Biochemist: The target is ribonuclease VapC from Myxococcia: MNSRNSGPRSIDHPVDRAEGTSSIANSSTKNGSVDTRASVAERVFVDTNVVIYACDRGAGDRRVRAREVLAPLLRERRAVISTQVLQEFFAAITRKLHVPAEQARRYVEKWMRIDVVVVRPEIVLGAIDLHRLHTVSFWDALVIKSAAVAGCGRVLSEDLNHRQVIDGVTIENPFR

The starting minibinder is: MIKEILENIENFTEEQLLDYIYLMFEEYEKAKKTPGKEELAKKYLEAIFKLFDRWQEFNPDEEEQ

Backbone model:
């Protein structure tokens, strides 16, 4: 449960293909009606625990809720994760959910096709700075910094303080 | 309609899977808020789970998007 210590390994997964040439869409204003419910291209960063819950057959209501918040984000191509999330996801589902590694690899292959931030050294340094300035673990700071670099205004996570704002990123816990 | 969706689940494209997952959640929310429709809500939820599982296992390698 305590995911603050769940990411001890360095992140080094070069998933360049996941960033195809998808363009930043600003077409939400083209409908002639300034659609007040416009699901404009607001990108939302999804923390590891949400992805795990979506895949965990034993998570009960958390599985339902995780899939519910993910569905529109996936459909509208607004969901963002990072290479850290992919690494933590693989580690967690194989160790805690006992998913065979070959099947876990196929899940990673699926999830890597959404919008994935590669955690580069500059993100690591930024996370260190956030960790020093705020009361957050380094691993949580890494999530927040990845979200900020990706232009996400929000992070969905169970493990971070709901409604806290760090580095311009609002933390939202969808399970409350 | 839930039956027809689930009977064709293996034939859906990735985009169709995501569309149906979204639609089923909308219907689930309506049913959940309606007294007397608890069994219908449960059916929508079961459909959502099957569709999402299928989306997660969908392999687009041959029909790369």
């Amino acid at each position: 449960m305590n995911s603050r210590n769940s990411g001890p390994r360095s992140i080094d997964h070069p998933v360049d293909r996941a960033e195809g040439t998808s363009s930043i869409a600003n077409s939400s204003t083209k409908n002639g009606s300034v659609d007040t419910r416009a699901s404009v291209a607001e990108r939302v960063f999804v923390d590891t625990n949400v992805v795990i819950y979506a895949c965990d057959r034993g998570a009960g209501d958390r599985r339902v809720r995780a899939r519910e918040v993910l569905a529109p984000l996936l459909r509208e191509r607004r969901a963002v994760i990072s290479t850290q999330v992919l690494q933590e996801f693989f580690a967690a589902i194989t160790r805690k959910l006992h998913v065979p590694a070959e099947q876990a690899r196929r899940y990673v292959e699926k999830w890597m096709r959404i919008d994935v931030v590669v955690v580069r050294p500059e993100i690591v340094l930024g996370a260190i700075d956030l960790h020093r300035l705020h009361t957050v673990s380094f691993w949580d700071a890494l999530v927040i910094k990845s979200a900020a670099v990706a232009g996400c205004g929000r992070v969905l996570s169970e493990d971070l303080n709901h409604r806290q704002v760090i580095d311009g990123v609002t933390i939202e816990n969808p399970f409350r | 309609m839930i039956k027809e969706i689930l009977e064709n689940i293996e034939n859906f494209t990735e985009e169709q899977l995501l569309d149906y997952i979204y639609l089923m959640f909308e219907e689930y929310e309506k049913a959940k808020k309606t007294p007397g429709k608890e069994e219908l809500a449960k059916k929508y939820l079961e459909a959502i789970f099957k569709l999402f599982d299928r989306w997660q296992e969908f392999n687009p390698d041959e029909e790369e998007q």

How does it sit?

Structural biologist: All structures and binding outcomes here are computed rather than measured. The binder's second and third helices lie against a helical, arginine-rich surface. Its Leu18, Phe52 and Trp55 gather around target Leu74, while its Glu14, Asp19 and Asp53 form salt bridges.

Biochemist: How does the Asp53Met+Gln56Phe+Glu57Leu+Gln65Val variant bind compared with the start?

Structural biologist: Far more weakly, by prediction, with no reliable placement. Removing binder Asp53's salt bridges to target Arg57, Arg63 and Arg67 may contribute, but four mutations share the blame. The start remains the parent sequence.

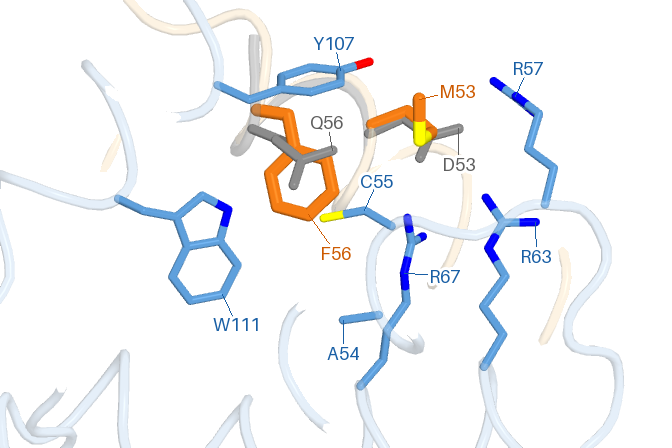
Gln56Phe and Asp53Met overlaid on the earlier pose near target Arg57, Arg63, Arg67 and Trp111, with old side chains gray, new ones orange and target residues blue. In every panel, a dashed line is a polar contact in that particular model; some don't hold up in repeat predictions, and the text doesn't count them.

Biochemist: Would Gln56Glu help or hurt?

Structural biologist: It is predicted to help. On the third helix, glutamine contacts target Cys55 and Tyr107 and hydrogen-bonds to Trp111. Glutamate instead pairs with target Arg67 as the pose shifts, plausibly suiting this positive surface. This becomes the parent sequence.

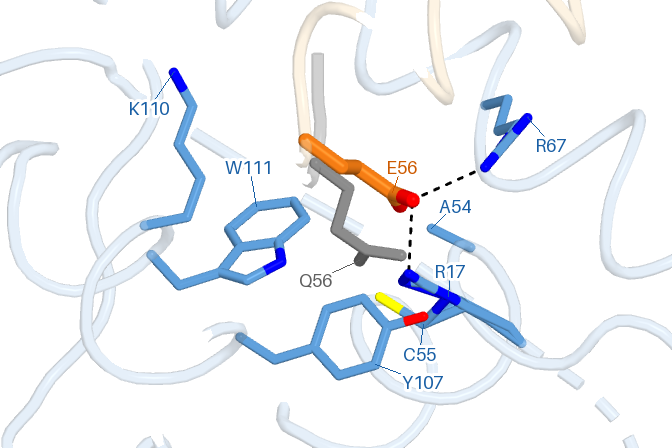
Gln56Glu with target Cys55, Arg67, Tyr107 and Trp111.

Biochemist: How would you rate Asn59Thr?

Structural biologist: Harmful, the prediction says. This binder loop position goes from no lasting contact to grazing target Arg106. The pose shifts and binder Glu63 gains a salt bridge to target Arg113, so the contacts don't explain the loss.

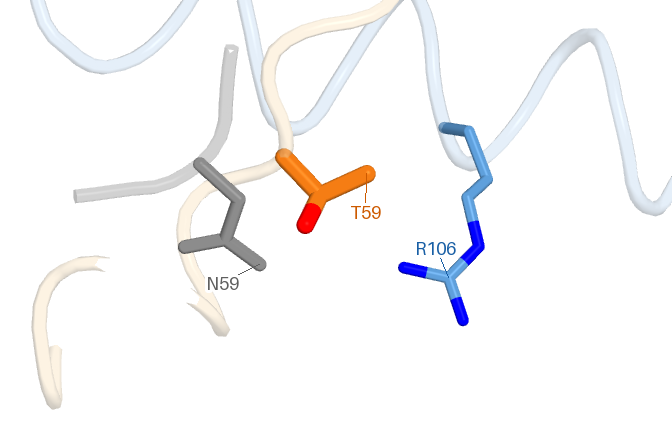
Asn59Thr with target Arg106.

Biochemist: Describe how Glu15Leu+Leu18Glu+Asp19His+Glu56Asp binds.

Structural biologist: Much more weakly than the parent sequence, as modelled, and its position is uncertain. Binder Leu18 normally rests against target Leu74 and Arg75, while binder Asp19 and Glu56 pair with target Arg75 and Arg67. Disturbing any of these could be costly.

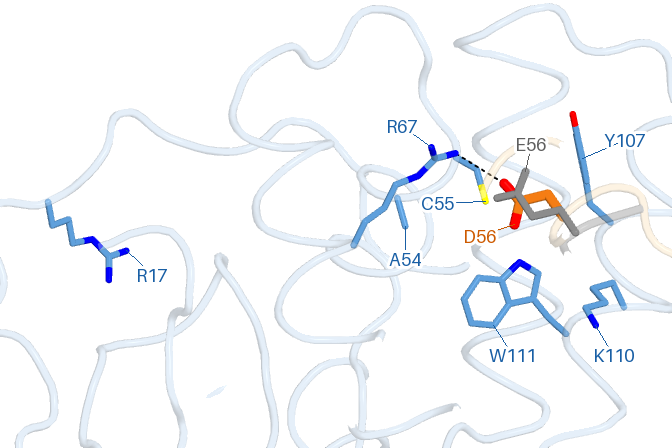
Glu56Asp with target Arg67, Tyr107 and Trp111.

Biochemist: Would Glu56Trp help or hurt?

Structural biologist: Hurt badly, by prediction. Tryptophan trades the salt bridge for contact with target Ala54, Cys55, Tyr107 and Trp111, but the binder moves and its Trp55 loses target Trp111. The ring may be too bulky.

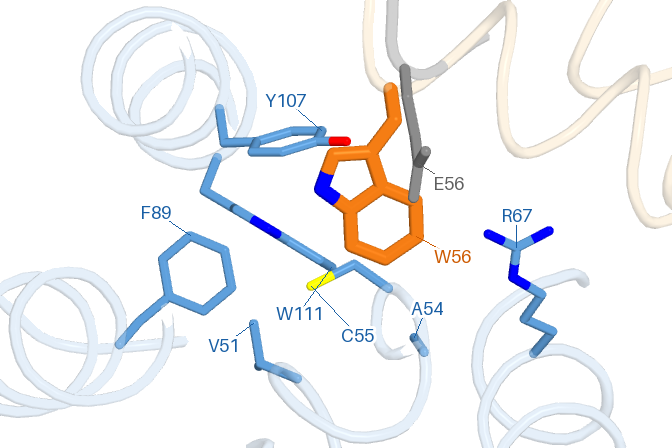
Glu56Trp with target Ala54, Cys55, Tyr107 and Trp111.

Biochemist: Rate Glu14Leu.

Structural biologist: Very harmful to predicted binding. This second-helix position loses its salt bridge to target Lys110 and only brushes Arg113. Binder Glu56 gains contact with target Cys55 in the shifted pose, apparently too little to replace the charge pair.

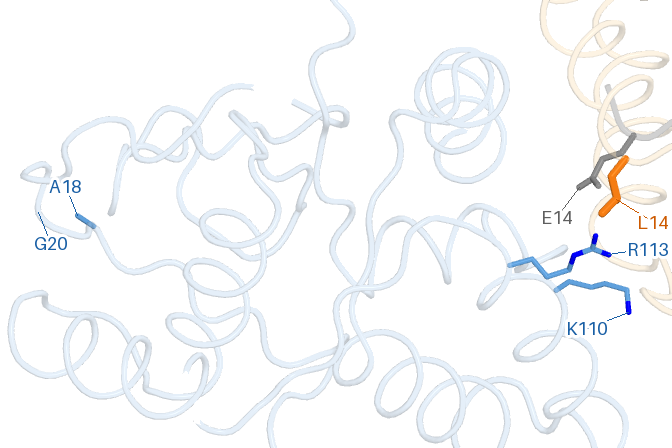
Glu14Leu with target Lys110 and Arg113.

Biochemist: How does Phe25Ile compare with the parent sequence?

Structural biologist: It is expected to bind far more weakly, and no dependable pose emerges. The second-helix phenylalanine lies across target Arg67, Glu68 and Ala71, a stretch that shorter, branched isoleucine probably cannot cover.

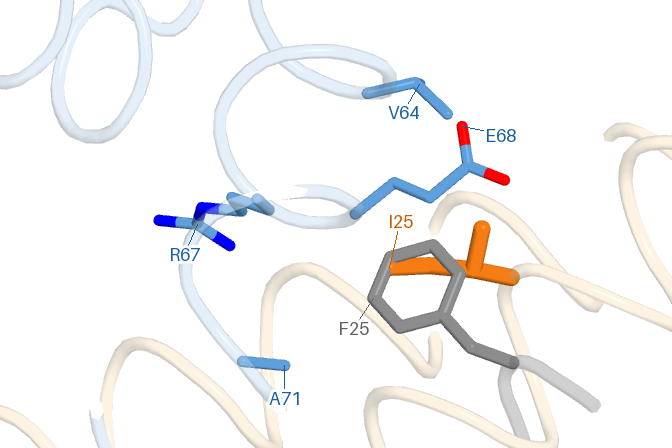
Phe25Ile with target Arg67, Glu68 and Ala71.

Biochemist: Would Phe25Trp help or hurt?

Structural biologist: Hurt, according to the prediction. Tryptophan meets the same residues, but the pose shifts, and a new salt bridge from binder Glu14 to target Arg113 doesn't compensate. The site seems to prefer phenylalanine's size and shape.

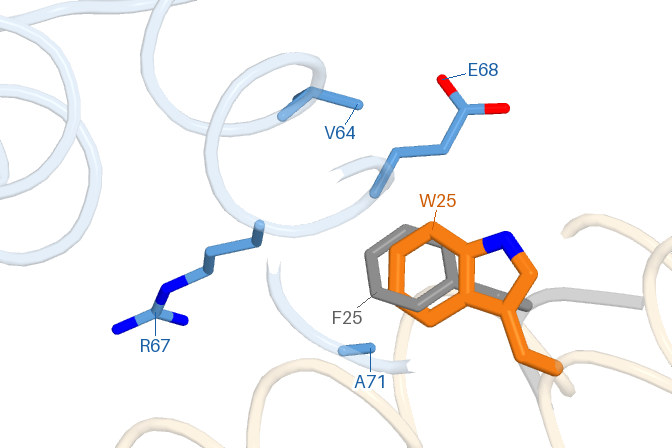
Phe25Trp with target Arg67, Glu68 and Ala71.

Biochemist: What is your rating of Phe49Asn?

Structural biologist: Beneficial, as computed. On the third helix, phenylalanine leans against target Arg63, Val64 and Arg67. Asparagine's side chain hydrogen-bonds to that Arg67 in an adjusted pose, suggesting a polar group suits this charged patch. The mutation is carried forward.

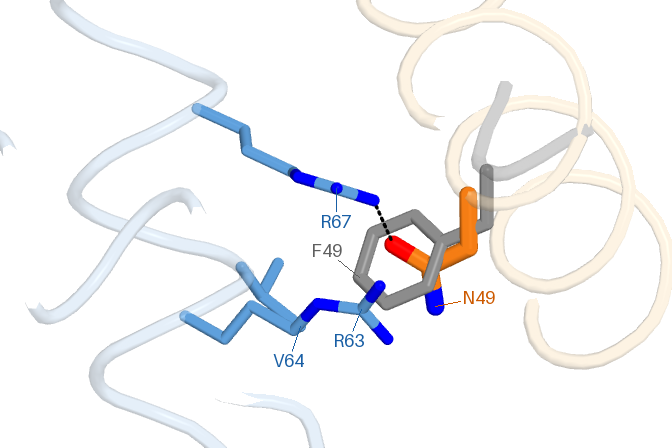
Phe49Asn with target Arg63, Val64 and Arg67.

Biochemist: Describe how Phe58Met binds.

Structural biologist: About as the parent sequence does, by prediction. This loop residue's backbone hydrogen bond to target Lys110 gives way to a glancing contact, so that bond seems dispensable. The parent sequence stays.

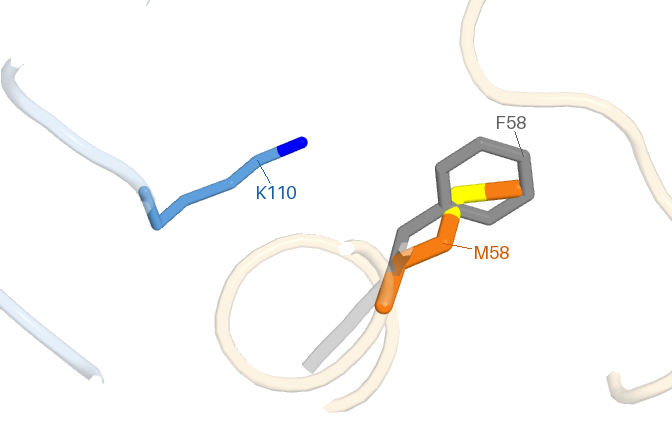
Phe58Met with target Lys110.

Biochemist: Would Glu56Leu help or hurt?

Structural biologist: It is expected to help. Leucine gives up the salt bridge to target Arg67 and nestles against Cys55, Tyr107 and Trp111. It probably fills this hydrophobic patch without tryptophan's bulk. This is the new parent sequence.

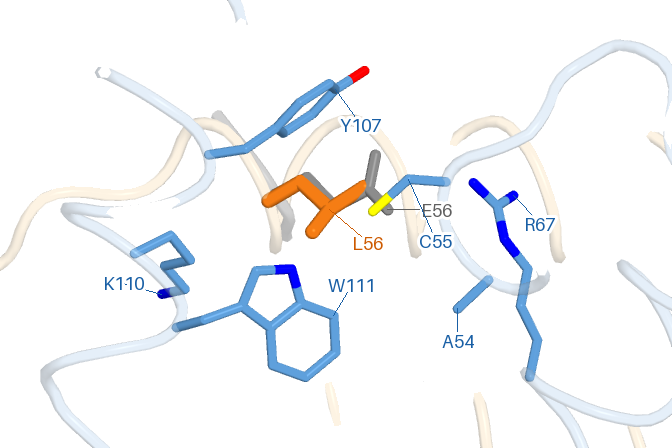
Glu56Leu with target Cys55, Arg67, Tyr107 and Trp111.

Biochemist: Rate Tyr22Glu.

Structural biologist: Neutral, as modelled, and it isn't kept. This second-helix position retains target Pro72 and Arg75 and adds Ala71, but approaches the like-charged Glu76. Binder Asp19 gains packing against target Arg75, while binder Phe25 loses target Ala71. The effects may cancel.

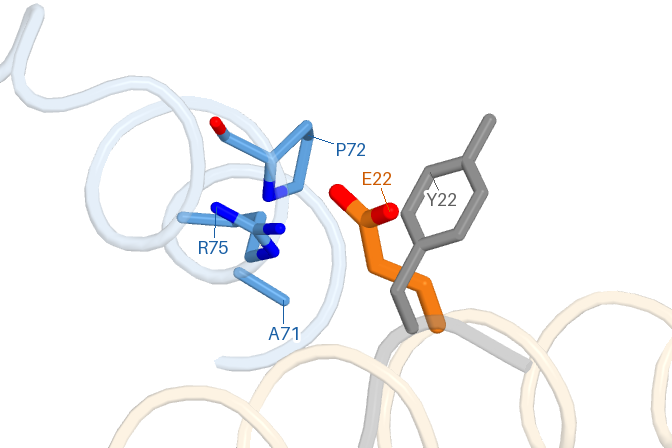
Tyr22Glu with target Ala71, Pro72 and Arg75.

Biochemist: How does Glu14Tyr+Tyr22Gln+Phe25His+Asn49Tyr bind?

Structural biologist: Far more weakly than the parent sequence, by prediction, with no trustworthy placement. It removes the charge that pairs with target Lys110 and replaces binder Phe25 and Asn49, both partners of target Arg67. The single mutations make those plausible causes, without separating them here.

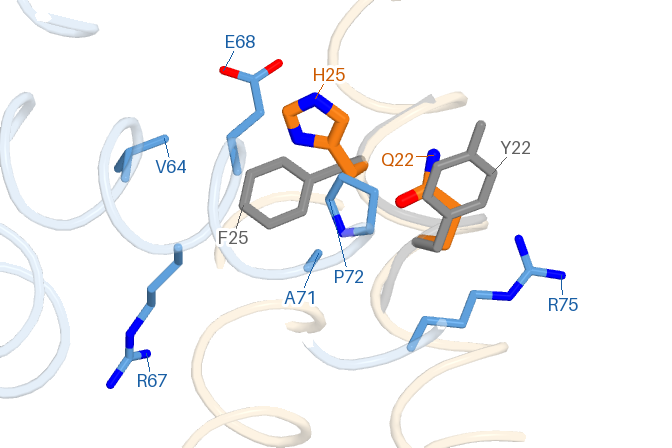
Phe25His and Tyr22Gln overlaid on the earlier pose near target Arg67, Ala71, Pro72 and Arg75.

Biochemist: Would Ile2Arg+Ile21Leu+Glu38Ala+Asn49Met help or hurt?

Structural biologist: Hurt, as computed. Binder positions 2 and 38 make no lasting contact. Its Leu21 settles against target Ala71 and its Phe52 gains Ala54 and Leu70, while its Tyr22 loses Pro72. Binder Met49 touches target Val64 and Arg67 and keeps the backbone hydrogen bond, but loses the side-chain one, which may contribute.

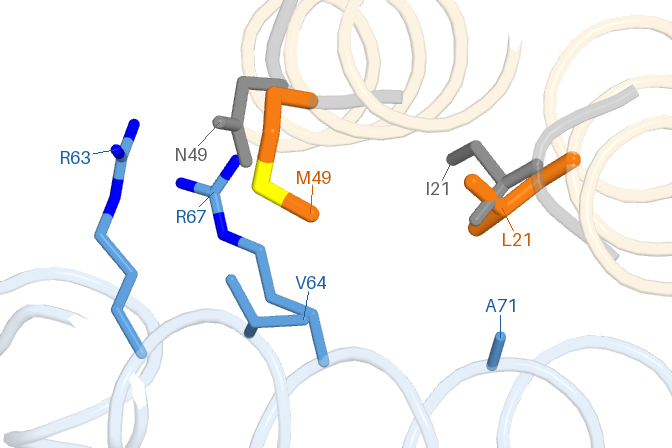
Asn49Met and Ile21Leu with target Val64, Arg67 and Ala71.

Biochemist: Rate Glu15Arg+Glu29Arg+Asn49His+Phe58Met.

Structural biologist: Beneficial in the prediction, and it becomes the parent sequence. On the binder's second helix, Arg29 turns a like-charge encounter with target Glu68 into a salt bridge, while Arg15 has no steady partner. Binder His49 keeps the hydrogen bonding to target Arg67 and adds contact with Arg63 and Val64. The backbone hydrogen bond at binder position 58 moves from target Lys110 to Arg113, and binder Glu63 now pairs with both. No single mutation can take the credit.

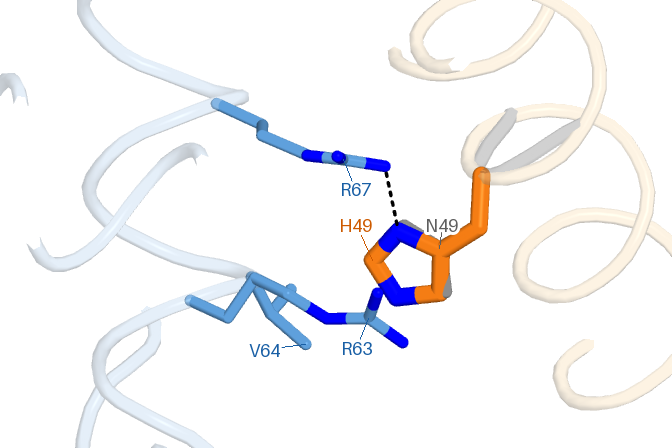
Asn49His with target Arg63, Val64 and Arg67, the old binder overlaid on the new pose.

Biochemist: Describe how Leu45Trp binds.

Structural biologist: More weakly than the parent sequence, as modelled. Either side chain reaches target Val64 from the third helix, and binder Phe25 now touches that valine too. The contacts offer no clear explanation.

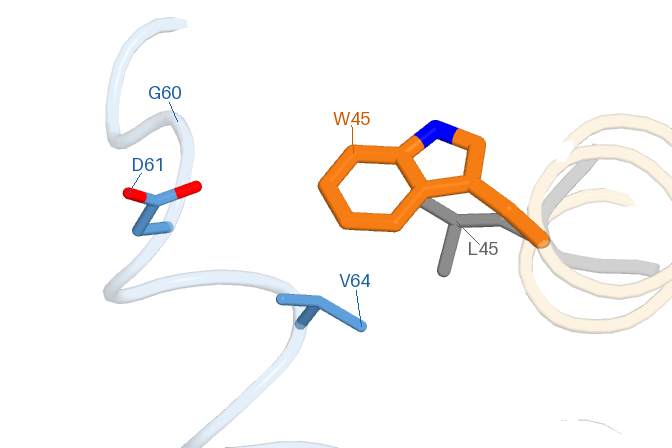
Leu45Trp with target Gly60, Asp61 and Val64.

Biochemist: Would Ile21Lys+Phe25His+Phe52Trp+Pro60Met help or hurt?

Structural biologist: Hurt greatly, by prediction, leaving the pose unresolved. Besides replacing the sensitive binder Phe25, it enlarges binder Phe52, which sits against target Arg67 and Leu74, and removes the proline beside target Arg113. Their individual costs are unknown.

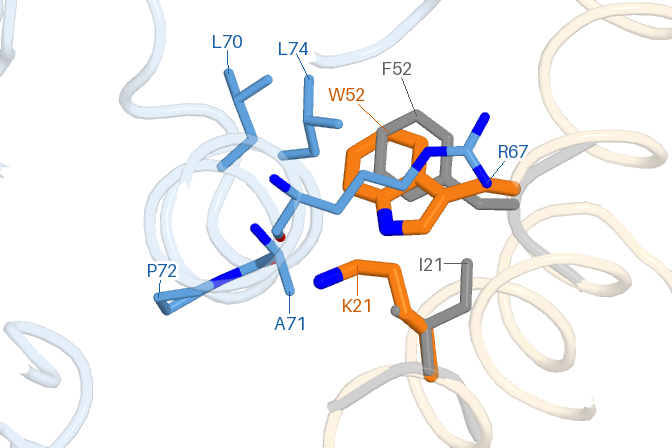
Phe52Trp and Ile21Lys overlaid on the earlier pose near target Arg67, Ala71 and Leu74.

Biochemist: Which design comes out best?

Structural biologist: The one carrying Glu15Arg+Glu29Arg+Phe49His+Gln56Leu+Phe58Met relative to the start. Its predicted binding is far better than the starting design's, with a confidently modelled interface: MIKEILENIENFTERQLLDYIYLMFEEYRKAKKTPGKEELAKKYLEAIHKLFDRWLEMNPDEEEQ

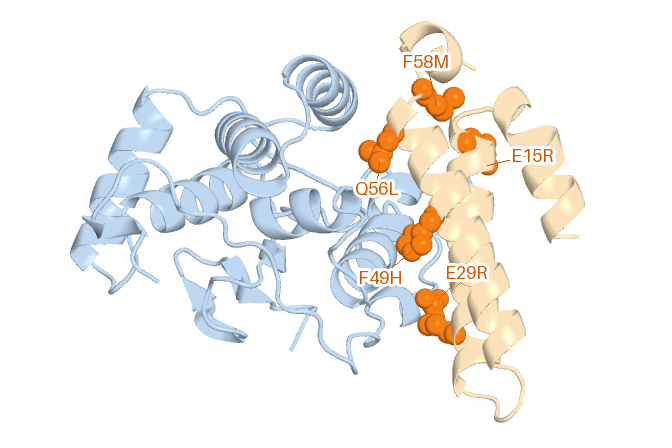
The final complex, with the target pale blue, the binder pale orange and side chains that differ from the start as orange spheres.

Biochemist: What does this target want from a binder?

Structural biologist: The predictions favor a closely fitted hydrophobic center bordered by complementary charges. Binder Leu18, Phe52 and Trp55 surround target Leu74, though none is varied alone. Single mutations support phenylalanine at binder position 25, leucine at 56 against target Cys55, Tyr107 and Trp111, and glutamate at 14 facing target Lys110. At binder position 49, they favor a hydrogen-bonding partner for target Arg67: asparagine helps alone, and histidine fills that role in the best design.

Around the edge, that design pairs binder Asp19, Asp53 and Glu63 with the target's positive residues, and binder Arg29 with target Glu68, so charge appears best matched locally. Binder positions 22 and 58 tolerate the substitutions tried alone. The predictions disfavor losing the charge at 14, replacing phenylalanine at 25, and putting tryptophan at 45 or 56, where a larger side chain maintains contact yet weakens modelled binding.